The target is a GIY-YIG nuclease family protein from Eubacteriales.

Target sequence: MAYIYMLRCEDGSLYTGITKNMRRRMREHYYKKKSGAKYTRSRQIQSLEMVWETEEWSYAAKLEFRIKQLDRPHKEELIADPQRVREIAGLCEESISYEPHPEWELHMYLEDEQEQEV

Starting minibinder: QIDLTPEERRRTVRALAALKRAAFRLAEELRGRSQEAVNELGDFYALLMGYFEDLYPEIEEEFEASFPDQ

All structures and binding effects here are model predictions, so experiments could tell a different story.

## Step 1

Changing binder residues G42→V and E53→V is predicted to be neutral. G42 only grazes target F65, whereas valine reaches target K62, F65 and R66 in a shifted pose. V53 rests against target W57, as the glutamate did. The added contact brings no clear gain, so the starting sequence remains the working design.

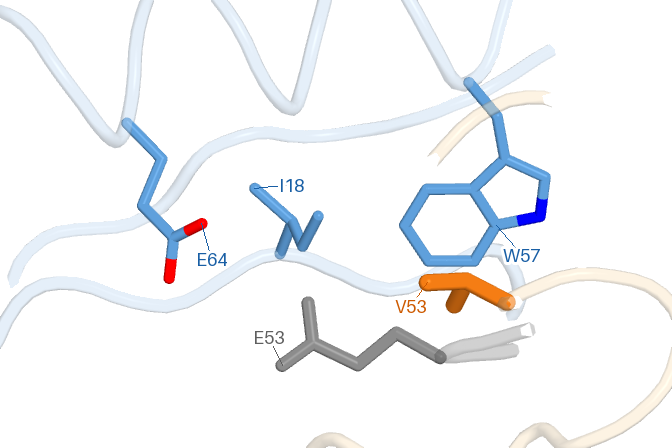
E53→V near target I18, W57 and E64, with the old side chain gray, the new one orange and target residues blue. Dashes in these pictures mark polar contacts in a single prediction; a bond that most other predictions lack is treated as absent in the text.

## Step 2

A46→I with E64→D is predicted to weaken binding. Binder A46 sits against target A61 and K62, while binder E64 just brushes target Y15. The variant cannot be placed reliably on the target and is dropped. A β-branched side chain may fit poorly at helical position 46, though the aspartate could also be responsible.

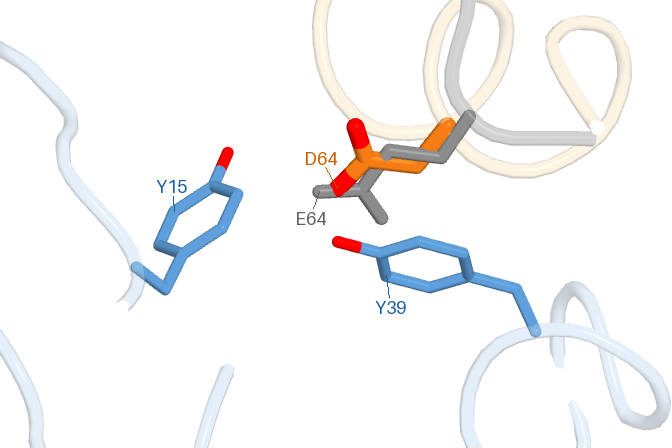
E64→D near target Y15 and Y39, with the variant overlaid on the earlier pose.

## Step 3

Predicted affinity holds steady with A46→M and E60→K. The binder shifts, and M46 lies against target S58 and K62. Position 60 leaves target R25 for hydrogen bonds to target Y15 and the T16 backbone, plus a salt bridge to target E64. Nearby target K68 may offset this by repelling the lysine. Neither change is kept.

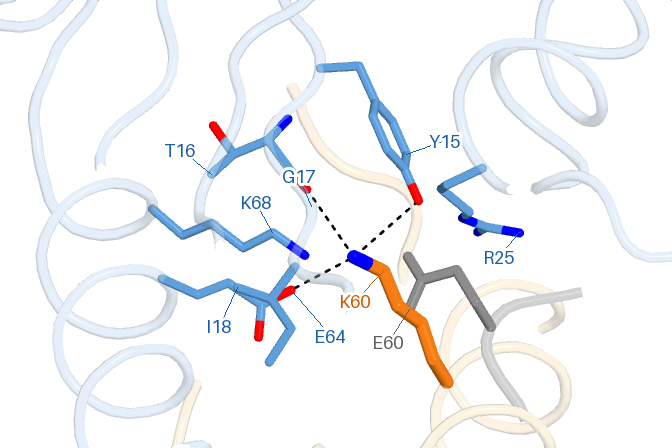
E60→K among target Y15, T16, R25, E64 and K68.

## Step 4

D43→F and M49→R are predicted to impair binding severely, and no dependable pose emerges. Phenylalanine cannot replace the salt bridge from D43 to target K62. Arginine adds a charge where M49 makes a backbone hydrogen bond with target W57. Either could be costly, and both are discarded.

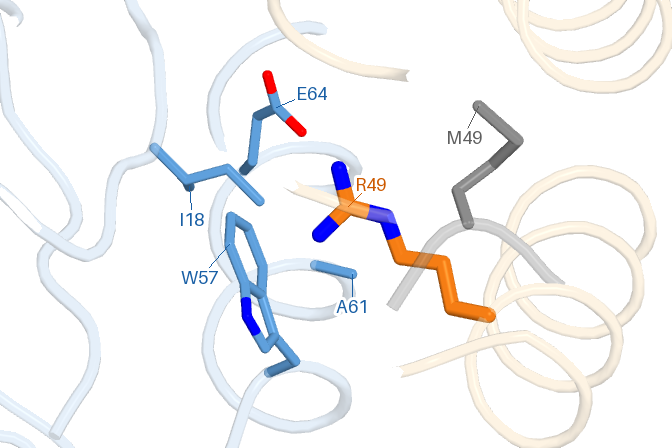
M49→R beside target I18, W57, A61 and E64.

## Step 5

With G42→W and D43→Q, predicted binding is weaker and the binder's placement is uncertain. The salt bridge to target K62 again loses its acid. Tryptophan may also be too bulky beside target F65, even though valine was tolerated at 42. The pair is set aside.

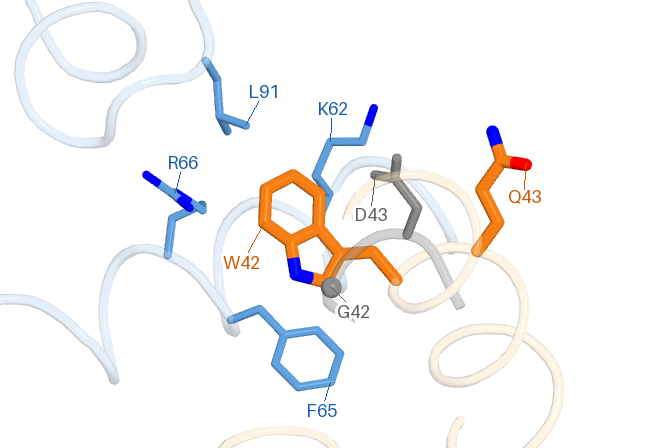
G42→W and D43→Q near target K62, F65 and R66.

## Step 6

A46→R plus D54→Q leaves predicted affinity about the same. In a shifted pose, R46 stretches along target S58, Y59 and K62, despite sharing the lysine's charge. Position 54 gives up only faint contacts with target K20 and W57. Long, flexible side chains seem acceptable at 46, but the working design stays as it is.

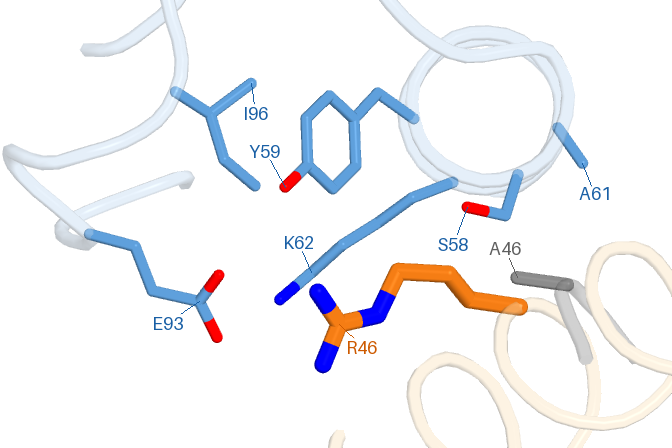
A46→R near target S58, Y59, A61 and K62.

## Step 7

Predicted affinity falls sharply with L41→D and E60→L, and the complex is poorly defined. L41 lies against target F65, and an aromatic ring is a poor partner for aspartate. Leucine at 60 also removes an acid from beside target R25. Both changes look mismatched, and neither carries forward.

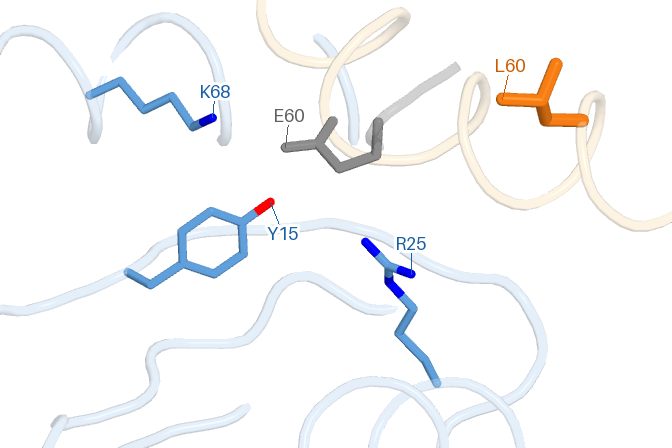
E60→L near target Y15, R25 and K68, overlaid on the earlier pose.

## Step 8

The pair A27→T and Y45→A is predicted to be deleterious. Y45 covers target A61 and F65 and hydrogen-bonds to target E64, work that a methyl group cannot take over. Threonine adds bulk and polarity where A27 meets target F65. The rejected variant has no trustworthy pose to help apportion the loss.

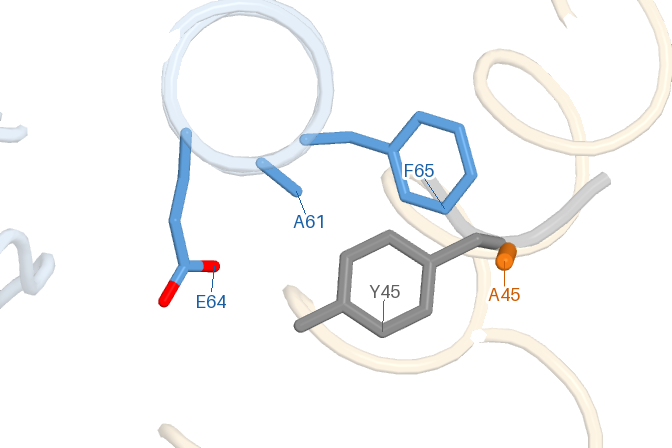
Y45→A facing target A61, E64 and F65, overlaid on the earlier pose.

## Step 9

A27→S and E60→D are predicted to weaken binding, and are not kept. Serine brings a hydroxyl to the nonpolar contact with target F65, and aspartate shortens the acid beside target R25. Both changes are modest, yet the binding mode becomes uncertain, so one of these sites may be sensitive.

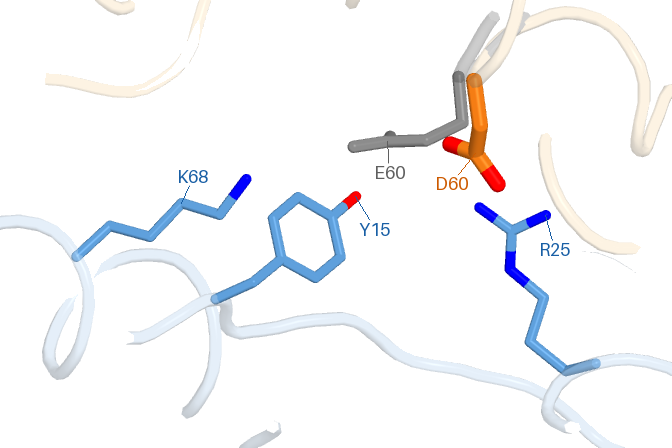
E60→D near target Y15, R25 and K68, overlaid on the earlier pose.

## Step 10

Y45→K with E64→R lowers predicted affinity and yields no reliable arrangement. Lysine could in principle pair with target E64, but it lacks the ring that covers target A61 and F65. That seems a likelier cost than disturbing the faint contact between binder 64 and target Y15. Both changes are dropped.

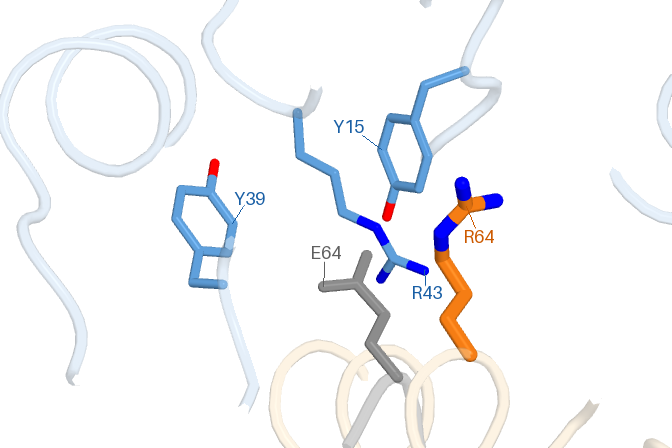
E64→R near target Y15, Y39 and R43.

## Step 11

Predicted binding is weaker after A27→E and V38→F. Glutamate puts a charge where alanine meets target F65, and phenylalanine greatly enlarges the residue touching target Q69. Polarity or crowding could explain the loss, but the pose is too uncertain to say. The working design is unchanged.

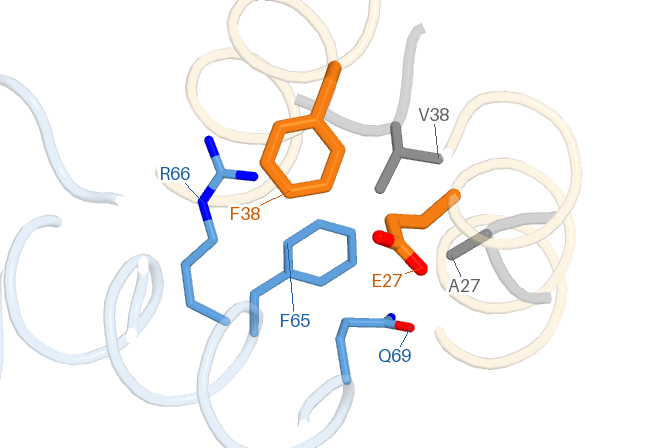
A27→E and V38→F near target F65, R66 and Q69.

## Step 12

A23→I and E64→L are predicted to strengthen binding greatly. Like the alanine before it, I23 hardly reaches target F65. Position 64, however, trades its glancing contact with target Y15 for nonpolar contacts with target I18 and W57 and a backbone hydrogen bond with target R25.

The pose shifts too. Binder R31 hydrogen-bonds to target Q69, V38 reaches target F65 and N39 meets target R66, while L41 eases away from F65. The contacts point to the leucine, though neither change is tested alone. This becomes the working design.

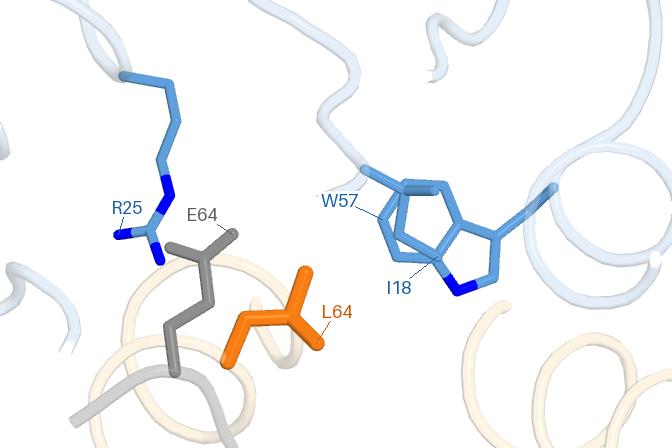
E64→L near target I18, R25 and W57, with the old binder overlaid on the new pose.

## Step 13

F24→Y together with L41→K is predicted to be strongly deleterious, leaving no credible pose. F24 rests on target F65 and K68, and L41 still skims F65. Adding a hydroxyl and a charge around that ring probably spoils a nonpolar patch. The working design keeps F24 and L41.

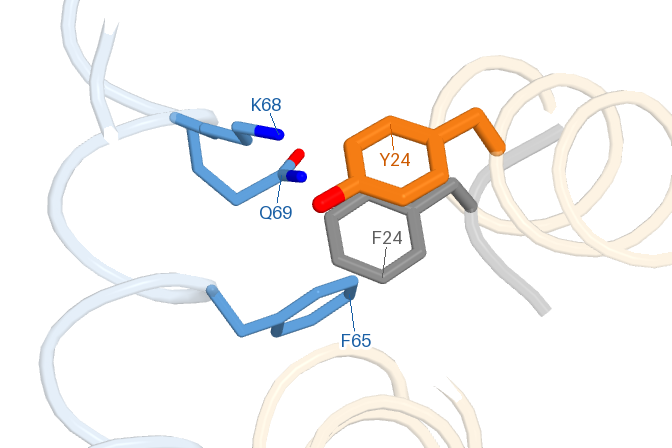
F24→Y beside target F65, K68 and Q69.

## Step 14

E60→D and A65→Q are predicted to be neutral. In the current pose, E60 touches target T19, K20 and W57, hydrogen-bonds to T19 and the K20 backbone, and forms a salt bridge with target R24. Aspartate retains only the salt bridge. Binder Q65 gains a backbone hydrogen bond with target R25, which may compensate. Neither is adopted.

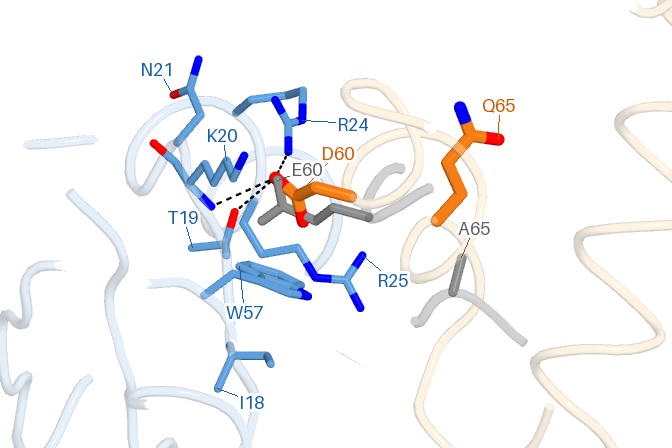
E60→D and A65→Q near target T19, K20, R24, R25 and W57.

## Step 15

Combining A27→I with E60→D makes predicted affinity fall steeply, and the pose is no longer dependable. Since D60 was tolerated alongside Q65, suspicion falls on isoleucine, which may crowd target F65 where alanine fits. The pair is discarded.

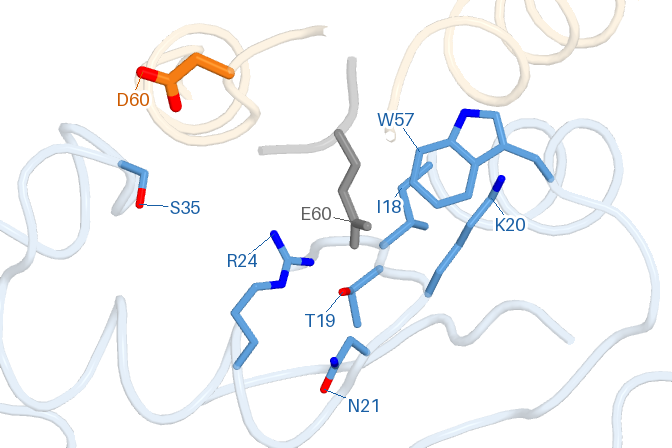
E60→D near target T19, K20, R24 and W57, overlaid on the earlier pose.

## Step 16

N39→D and L64→H are predicted to improve binding substantially. Aspartate turns a simple contact with target R66 into a salt bridge. Histidine gives up the leucine's contacts with target I18 and W57 and lies against target R25, so position 64 apparently need not be strongly hydrophobic.

Elsewhere, binder L41 returns to target F65 and P68 gains a backbone hydrogen bond with R25, while binder E61 loses its salt bridge to target R24. The new charge pair is a plausible contributor, but its share is unknown. Both changes enter the working design.

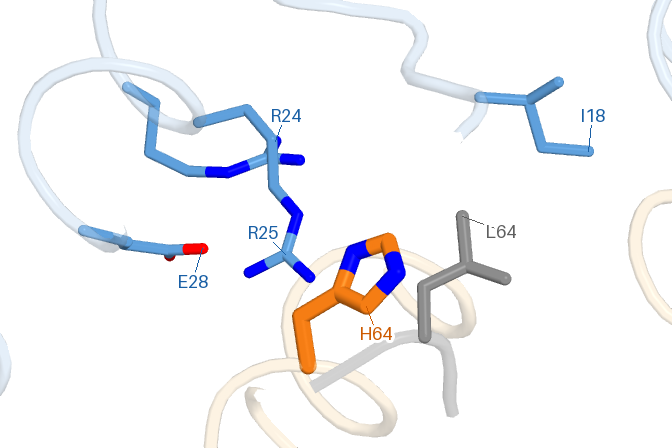
L64→H near target I18, R24, R25 and E28, with the old binder overlaid on the new pose.

## Step 17

Predicted binding is much weaker with A27→I and G42→V. Both new side chains contact target F65, and V42 also reaches target K62. But the binder shifts: R31 loses its hydrogen bond to target Q69, and V38 loses target F65 and Q69. Extra bulk around the ring seems to displace useful contacts, so neither change stays.

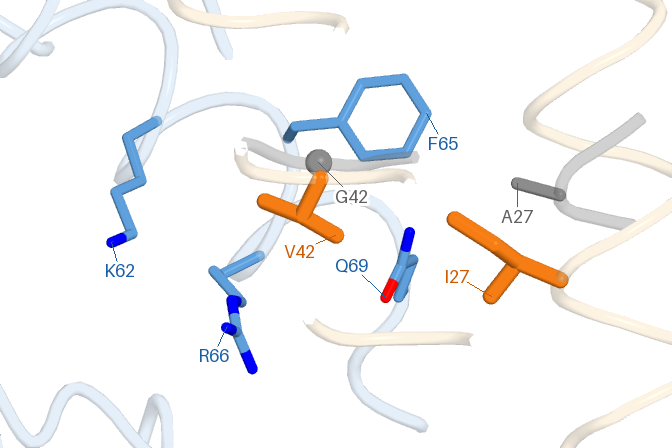
A27→I and G42→V around target K62, F65, R66 and Q69.

## Step 18

M49→I and Q70→E are predicted to weaken binding markedly. I49 still touches target W57 and A61, and position 70 exchanges a backbone hydrogen bond with target Y15 for a salt bridge with target K75. Those local contacts do not explain the drop. The likelier cause is a shifted pose that pulls binder V38 and L41 off target F65. The pair is rejected.

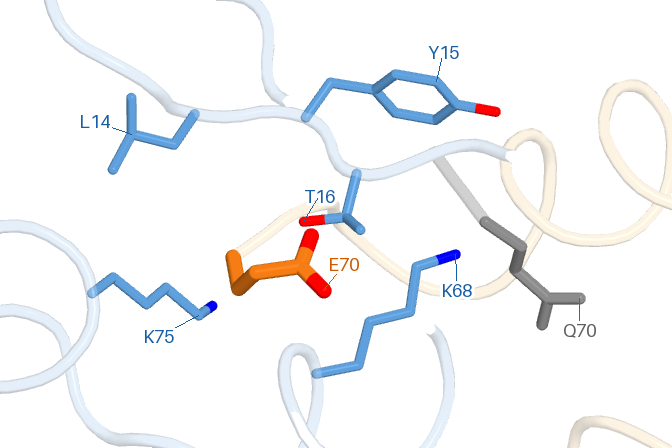
Q70→E near target Y15, K68 and K75, with the old binder overlaid on the new pose.

## What the predictions favor

The best design comes from step 16 and carries A23→I, N39→D and E64→H. Its modelled interface is confident, and its predicted binding is far stronger than the start's.

Final sequence: QIDLTPEERRRTVRALAALKRAIFRLAEELRGRSQEAVDELGDFYALLMGYFEDLYPEIEEEFHASFPDQ

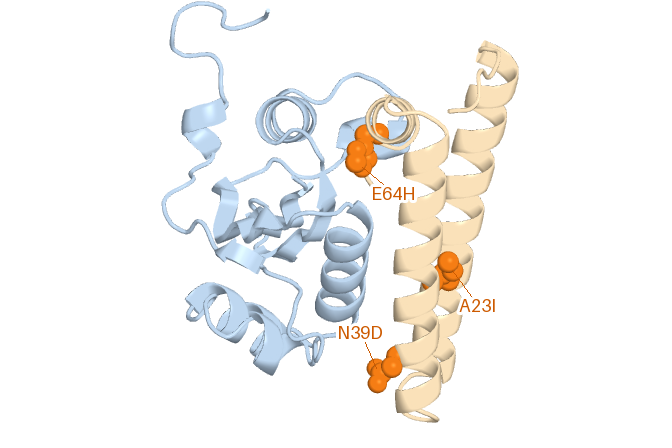
The final complex, with the target pale blue, the binder pale orange and side chains that differ from the start as orange spheres.

The predictions favor a snug, nonpolar surround for target F65, built from binder F24, A27, V38, L41 and Y45. Alanine looks best at 27, since every replacement appears in a pair with weaker predicted binding. Position 45 seems to need its aromatic ring, with the hydroxyl reaching target E64. Beside this core, binder M49 covers target W57 and A61.

Around it, the favored design matches charges: binder D39 with target R66, D43 with target K62, E53 with target K20, E60 with target R24, and binder K20 with target E64. Binder R31 hydrogen-bonds to target Q69. At binder 64, both large predicted gains feature leucine or histidine near target R25, rather than the original acid.

Avoid crowding target F65, adding polar groups against its ring, or removing the acid at 43, bearing in mind that all these lessons come from paired changes. Even a new salt bridge can accompany weaker predicted binding when the binder slips away from F65.